# An antibody Fv against an arginine-rich nucleotidyltransferase surface

How do you grip a surface studded with arginines? Each ends in a positive charge that pairs with carboxylates, yet each has a long hydrocarbon stem that can rest against nonpolar groups. Our site, on a nucleotidyltransferase from Gemmatimonadota, mixes these residues with valines and a short acidic loop.

Target sequence, possibly a single domain: MRPPPRGHRPRLKPLGQPRAVVVRTDEHGEPVHVRIPGKPARRVAVVRERWRIDDEWWRQAISREYRSVVLDDGTVITLYHDLADGGWYVQRG

Starting Fv: VH: EVQLVESGGGLVQPGGSLRLSCEASEITISKRGMNWVRQAPGKGLEWVSIILANGQTFYADSVKGRFTISRDNSKNTMYLQMNSLRAEDTAVYYCARESPLLYFDFWGQGTLVTVSS VL: QSVLTQPPSVSAAPGQKVTISCSGSSSNIGDNDVSWYQQLPGTAPKLLIYDNNKRASGIPDRFSGSKSGTSATLGITGLQTGDEADYYCGTSDESEPGLVFGGGTKLTVL

Predicted structure:
């Protein structure tokens, strides 16, 4: 992962704080159903894009499988599966 | 043919413990949500607990803190450890496999748990 | 008491038609798909209908399902004595991590 280019400051308030979500997957591990806390559960209509990040912060390894998905209400979200803890998260930025 | 076979039910006194097992055949339990559903005599169905494919677990409020769901993937078997049993836990306990879209497509035949003095 | 309401019983003669209702709210049926389960006397439940209106494998087409607003309906035509059973609707609800069930409807074929 590369740092963002110098001079690109999109927002002043904190962004990118991941939220734990409940994801149900098919037998191939693809997300099928997503429940974001405080919102109705939604079907995944389309998995648009998939990528993986393996990196290190100075204190711990990071291994995540990302998916950009379109939910059945038209909402587009970025999900990732954290391979260290097995959990799923929604990333806002 | 997919089969789910529960075992481990029996008679136990209040405050006692039991461990239920659900052995699956023809499916891999780690790829789907696996559930316990119970039915008290003459009553309706009540969801009890789930273990998701990623290993996350959830419980009905009525059993939270007393029951623990787990699985052993090498034995293709799910378990329900039931502690601090109460009379209201008396029921037939079914294991059920869920579709990712949250409906139960296969059920076992159930195992009876009776909590009585 | 279930958040999904079903009539406690329904009855009809062989060959006739019945419907079984399942009433919920926007937090369950309104935003989620409904499934139906049949429990014959002394047996485990089995899936009849999923995704509101799709029949499970091996279920004859005289069983049907529908959903409108916050309510779902199971329809059974050409009733047979072997259809005597308890019928449960099920769906997701925001208040529960797992599936919630209706209270069940006993069908008697007279």
């Amino acid at each position: 992962m590369r740092p963002p280019p110098r001079g690109h400051r999109p927002r002043l308030k904190p962004l990118g704080q991941p939220r734990a979500v409940v994801v149900r997957t098919d037998e191939h591990g693809e997300p099928v159903h997503v429940r974001i806390p405080g919102k109705p559960a939604r079907r995944v209509a389309v998995v648009r894009e998939r990528w993986r990040i393996d990196d290190e912060w100075w204190r711990q390894a990071i291994s995540r499988e990302y998916r950009s998905v379109v939910l059945d209400d038209g909402t587009v979200i970025t999900l990732y599966h954290d391979l260290a803890d097995g959990g799923w998260y929604v990333q806002r930025g | 043919e997919v089969q789910l076979v529960e075992s481990g039910g029996g008679l136990v006194q209040p405050g006692g413990s039991l461990r239920l097992s659900c052995e699956a055949s023809e499916i891999t339990i780690s790829k789907r949500g696996m559930n316990w559903v119970r039915q008290a005599p003459g009553k309706g169905l009540e969801w009890v607990s789930i273990i998701l494919a990623n290993g996350q677990t959830f419980y009905a409020d009525s059993v939270k803190g007393r029951f623990t769901i787990s699985r052993d993937n090498s034995k293709n078997t799910m378990y329900l450890q039931m502690n601090s049993l109460r009379a209201e836990d008396t029921a037939v306990y079914y294991c059920a496999r869920e579709s990712p879209l949250l409906y139960f497509d296969f059920w076992g035949q159930g195992t009876l748990v009776t909590v009585s003095s | 008491q279930s958040v999904l309401t079903q009539p406690p019983s329904v009855s009809a003669a062989p060959g006739q038609k019945v419907t079984i209702s399942c009433s919920g709210s926007s937090s369950n049926i309104g935003d989620n798909d409904v499934s139906w389960y049949q429990q014959l006397p002394g047996t485990a439940p089995k899936l009849l209908i999923y995704d509101n209106n799709k029949r499970a494998s091996g279920i004859p087409d005289r069983f049907s399902g529908s959903k409108s607003g916050t309510s779902a309906t199971l329809g059974i035509t050409g009733l047979q004595t072997g259809d005597e059973a308890d019928y449960y609707c099920g769906t997701s609800d925001e208040s529960e991590p797992g599936l919630v069930f209706g209270g069940g409807t006993k069908l008697t074929v007279l």

All structures and binding effects here are computed estimates, still needing experimental confirmation. Numbering runs sequentially along each chain. Binder residues carry VH or VL, and all others are the target's. Each trial edits the parent sequence, meaning the best design so far.

## Around Arg24 and Glu27

Would you expect VH E98P + VL D51E to help this binder engage the target?

Prediction: No, it should hinder engagement severely. In the parent, VH Glu98 forms a salt bridge with Arg24, and VL Asp51 with Arg43. Proline removes one charge and constrains CDR-H3, while glutamate extends the other's reach. The variant has no reliable pose, so either edit could be responsible.

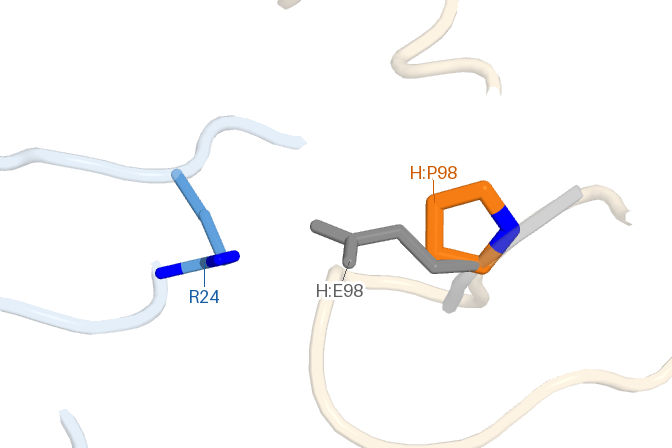
VH E98P by Arg24, laid onto the parent's pose, with the old side chain gray, the new one orange and target residues blue. Here and below, any dashes link polar atoms that lie close in one sampled model; the description keeps to bonds found in a majority of the models.

Does VH L102F + VL E94G favour binding or disfavour it?

Prediction: Disfavours it. VH Leu102 rests against Arg24, whereas VL Glu94 only grazes Pro40. A rigid ring may fit poorly there, or glycine may loosen CDR-L3, but the new contacts are uncertain.

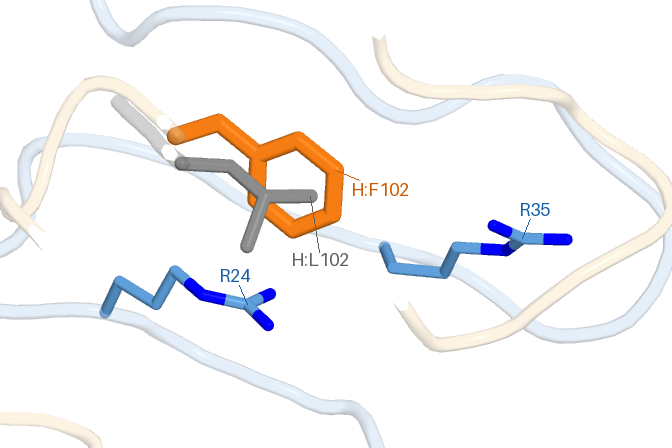
VH L102F with Arg24 and Arg35.

Suppose you are deciding whether to order VH R32K + VH E98Q. Does it bind better or worse than the parent sequence?

Prediction: Much worse. VH Arg32 pairs with Glu27, and lysine keeps that charge. Glutamine resembles VH Glu98 in shape but cannot form its salt bridge with Arg24. That loss is a plausible cause, though no dependable pose confirms it.

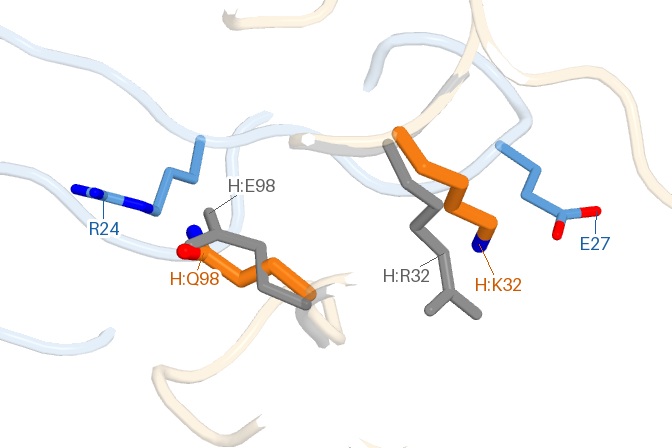
VH E98Q and VH R32K by Arg24 and Glu27, overlaid on the parent's pose.

## The CDR-H2 and CDR-H3 contacts

Suppose VH P100V + VL N32E were introduced. What would happen to binding?

Prediction: It would probably weaken sharply. VH Pro100 nestles against Thr25 and Val32, while VL Asn32 brushes Ala41. Valine stays nonpolar but lacks the ring that may hold CDR-H3 in shape, and glutamate adds charge between two VL aspartates. The variant's placement is unresolved.

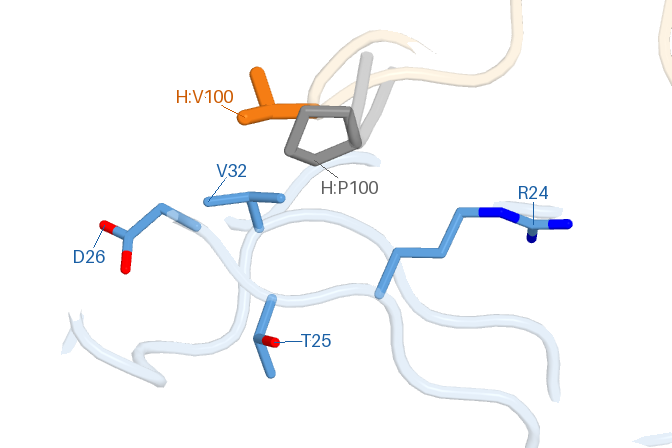
VH P100V with Arg24, Thr25, Asp26 and Val32.

Should VH L52F + VL S92A help the binder engage?

Prediction: No, engagement should suffer greatly. VH Leu52 lies against Arg24, and VL Ser92 hydrogen-bonds to Arg35. Phenylalanine may crowd the first contact, and alanine lacks serine's hydroxyl. Without a trustworthy pose, we cannot apportion blame.

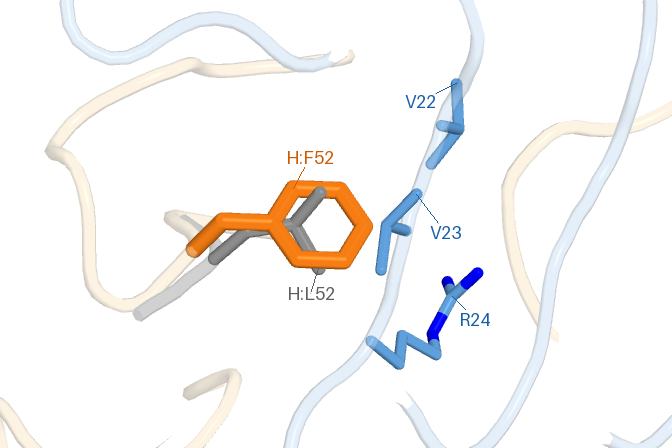
VH L52F by Val22, Val23 and Arg24, placed on the parent's pose.

Is binding favoured or disfavoured by VH I50Q + VH L101D?

Prediction: Strongly disfavoured. VH Ile50 skims Arg24, and VH Leu101 touches Val32 and Arg43. Two nonpolar side chains become polar at once, which can be costly unless they find partners. No convincing pose emerges, and this pair cannot tell us about either edit alone.

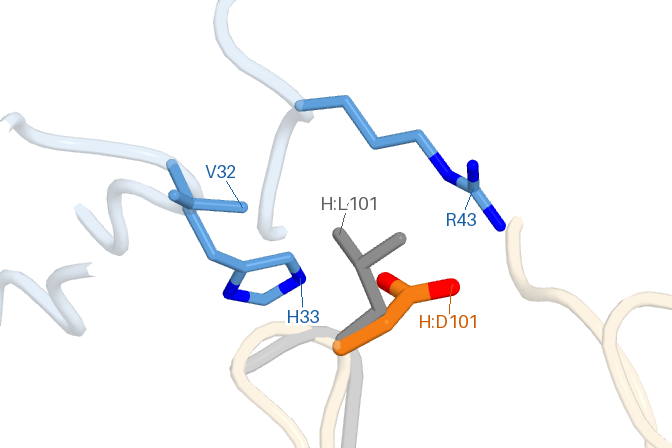
VH L101D by Val32, His33 and Arg43, superimposed on the parent's pose.

If you ordered VH R32Y + VH N54R, would it bind better or worse than the parent?

Prediction: Far worse. The parent's VH Arg32 reaches Glu27, and VH Asn54 hydrogen-bonds to the Gly86 backbone. Tyrosine adds a bulky ring, while the new arginine brings a long cation toward an already basic target. Either might interfere, but the arrangement is uncertain.

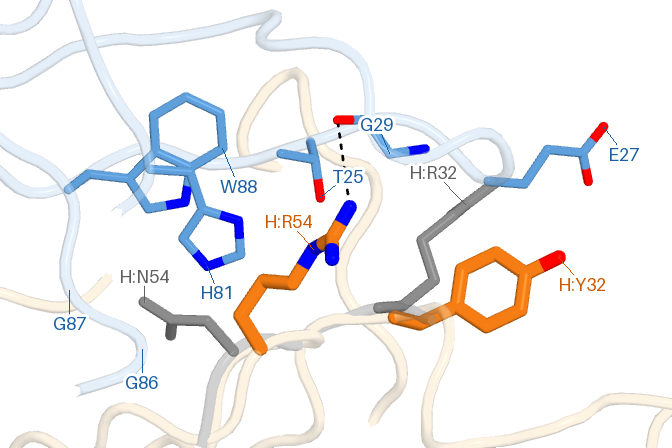
VH N54R and VH R32Y with Thr25, Glu27, His81, Gly86 and Trp88.

What would happen with VH L52V + VH L102Y?

Prediction: Binding would probably fall steeply. Both leucines press against Arg24 in the parent. One shrinks and the other becomes a large ring, perhaps spoiling the fit around that arginine. The model cannot place this variant confidently.

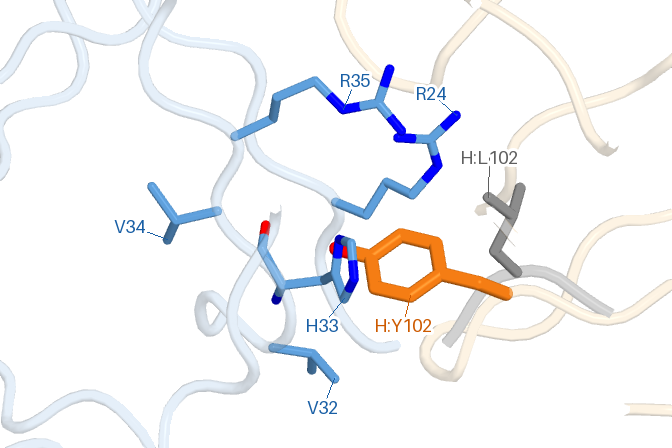
VH L102Y by Arg24, His33 and Arg35, laid onto the parent's pose.

Would you expect VH L102F + VL D31F to aid engagement?

Prediction: No, it should hinder it badly. Rings replace VH Leu102 against Arg24 and VL Asp31 against Pro40, and no clear pose results. Every aromatic tried at VH 102 accompanies a predicted loss, suggesting a shape mismatch, although none comes alone.

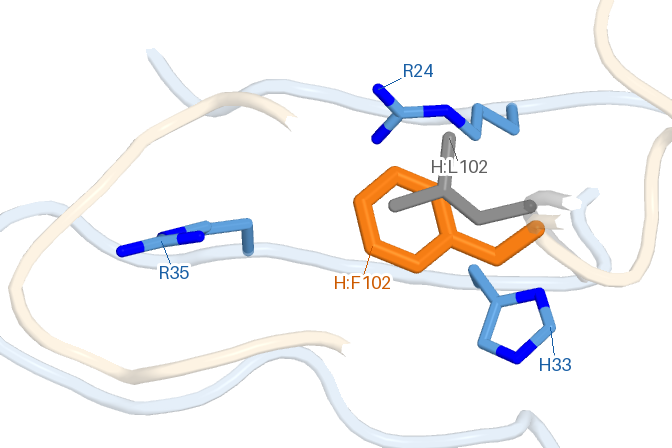
VH L102F with Arg24, His33 and Arg35.

## Near Gly86 and Val32

Does VH N54S + VL D93N favour binding or disfavour it?

Prediction: Neither, it seems. VH Ser54 gives up the hydrogen bond to Gly86 and only brushes His81, Gly86 and Trp88. VL Asn93 grazes Arg35, as the aspartate does. That hydrogen bond and that charge both look dispensable, and the parent stays.

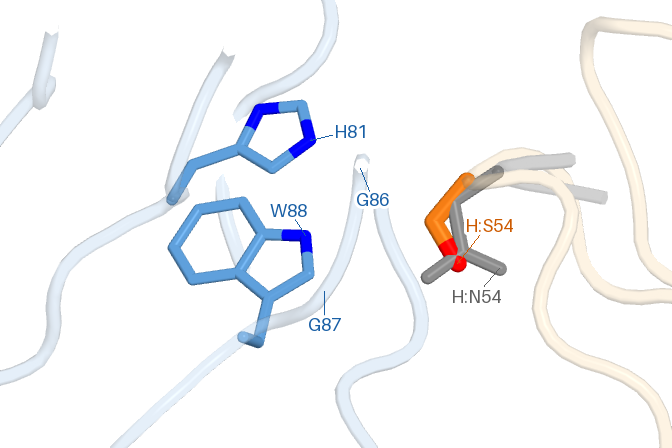
VH N54S with His81, Gly86, Gly87 and Trp88.

Before ordering VH A53V + VH L101S, would you expect better or worse binding?

Prediction: Worse; binding drops. VH Ala53 lightly meets Thr25, where valine needs more room. Serine offers less surface than VH Leu101 does to Val32 and Arg43, with no charge to compensate. These are inferences, since the pose is unsettled.

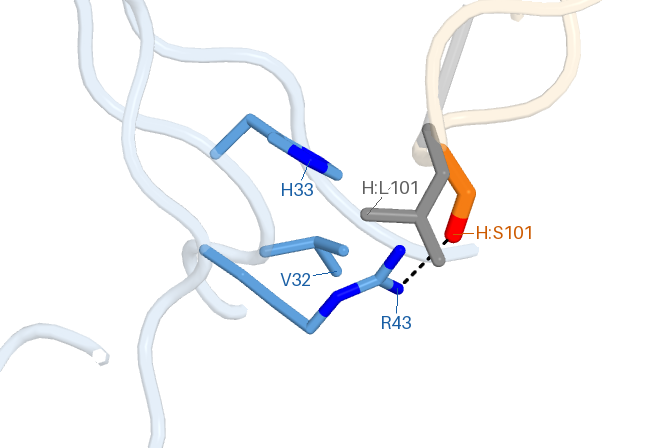
VH L101S with Val32, His33 and Arg43.

Suppose we introduce VH P100Q + VH L101Y. How would binding respond?

Prediction: It would likely weaken. In the parent, these neighbours cover Val32 between them, also reaching Thr25 and Arg43. Flexible glutamine and bulky tyrosine could reshape the loop tip, though where they settle is unclear.

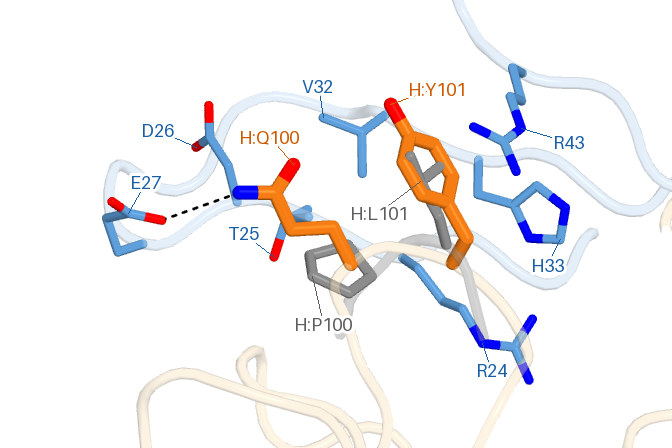
VH P100Q and VH L101Y with Arg24, Thr25, Glu27, Val32 and Arg43.

## From Glu27 across to Pro40

Would VH R32M + VH L102I help the binder engage?

Prediction: Yes, it should help. VH Met32 lies against Glu27, replacing the salt bridge with packing. VH Ile102 keeps the Arg24 contact and adds His33, while VL Ser92 loses its hydrogen bond to Arg35. Perhaps closer nonpolar fit outweighs the lost polar links. Both edits enter the parent sequence.

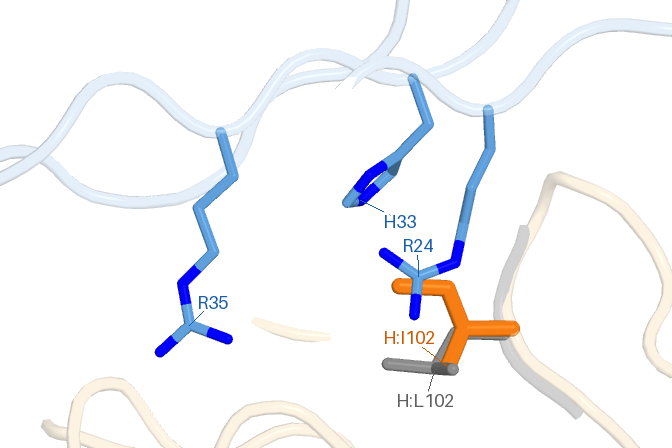
VH L102I with Arg24, His33 and Arg35.

Do the edits VH I50Y + VL D31L favour binding or disfavour it?

Prediction: Neither, apparently. VH Tyr50 rests on Arg24 and hydrogen-bonds to it, where isoleucine only skims it. VL Leu31 meets Pro40 just as aspartate does. The contacts do not explain why the extra bond brings no gain, and neither edit is kept.

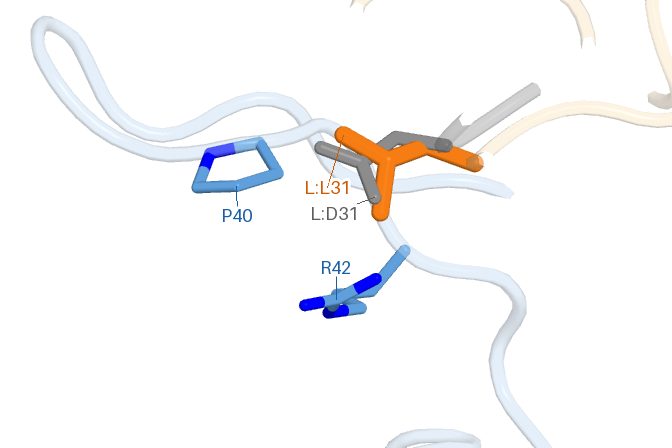
VL D31L with Pro40 and Arg42.

Is VH K31I + VH L101I a better or worse binder to order than the parent?

Prediction: Worse. VH Ile31 settles against Glu27, whereas lysine grazes Thr25, Asp26 and Glu27. VH Ile101 keeps Arg43 but loses Val32. Removing a positive charge beside the acidic loop may hurt, as may giving up Val32 with nothing in return.

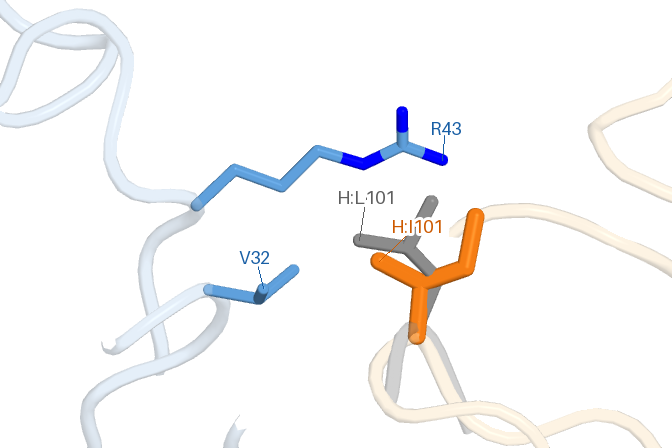
VH L101I with Val32 and Arg43.

## Arg43 and Arg35

What would VH L101D + VH I102L do to binding?

Prediction: It would likely improve. VH Asp101 also gives up Val32, but adds a salt bridge to its packing against Arg43. The restored VH Leu102 holds Arg24 and His33. VH Pro100 gains a backbone hydrogen bond to His33, while VH Glu98 loses its packing against Arg24.

The new charge pair is a likely contributor. Recall that VH L101D fares badly alongside VH I50Q in the starting design, so the partner edit or background seems to matter. Both edits carry forward.

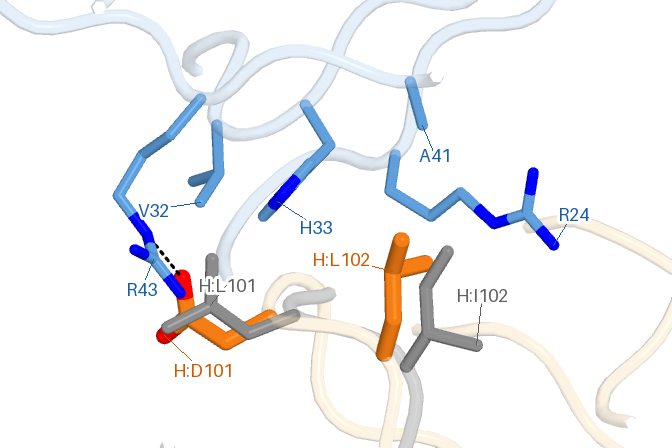
VH L101D and VH I102L with Arg24, Val32, His33, Ala41 and Arg43.

Would you expect VL S92D + VL D93W to help engagement?

Prediction: Yes, it should. VL Ser92 has no steady contact in this parent, whereas VL Asp92 forms a salt bridge with Arg35. VL Trp93 only brushes Arg35, losing the backbone hydrogen bond made by VL Asp93. Shifting the carboxylate by one position plausibly aims it better, though the edits are not separated. Both are kept.

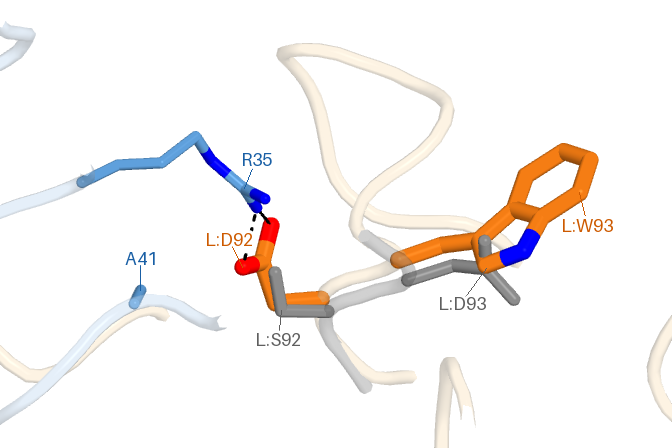
VL S92D and VL D93W with Arg35 and Ala41.

## The whole interface

The best design carries VH R32M + VH L101D + VL S92D + VL D93W. It is predicted to bind far better than the start, with moderate confidence in the modelled interface.

Final sequence: VH: EVQLVESGGGLVQPGGSLRLSCEASEITISKMGMNWVRQAPGKGLEWVSIILANGQTFYADSVKGRFTISRDNSKNTMYLQMNSLRAEDTAVYYCARESPDLYFDFWGQGTLVTVSS VL: QSVLTQPPSVSAAPGQKVTISCSGSSSNIGDNDVSWYQQLPGTAPKLLIYDNNKRASGIPDRFSGSKSGTSATLGITGLQTGDEADYYCGTDWESEPGLVFGGGTKLTVL

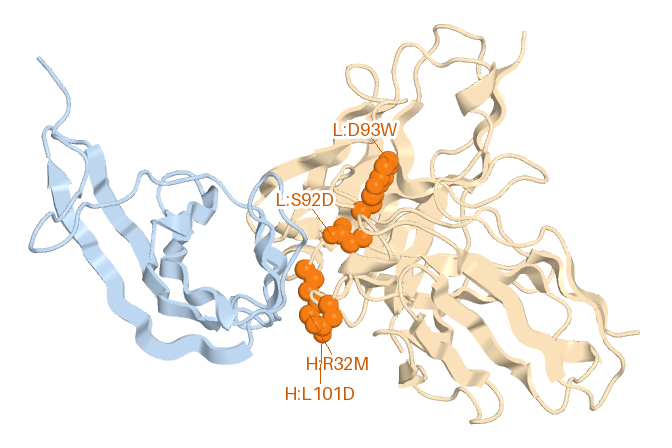
The final complex, with the target pale blue, the binder pale orange and side chains differing from the start as orange spheres.

What, then, does this target want? The predictions favour well-placed carboxylates facing its arginines: VH Glu98 at Arg24, VL Asp92 at Arg35, and VH Asp101, VL Asp33 and VL Asp51 at Arg43.

They also favour aliphatic packing around Arg24, from VH Leu52 and leucine or isoleucine at VH 102, with VH Pro100 against Thr25 and Val32 and VH Phe58 against Val22. At the acidic loop, VH Met32 and VH Lys31 supply packing, while VH Arg97 pairs with Glu27. VH 54 appears to accept either asparagine or serine, and VL 31 either aspartate or leucine.

Because the edits come in pairs, the cautions are provisional. The predictions argue against neutralising VH Glu98, replacing VH Pro100, resizing VH Leu52, or putting an aromatic ring at VH 102 or arginine at VH 54.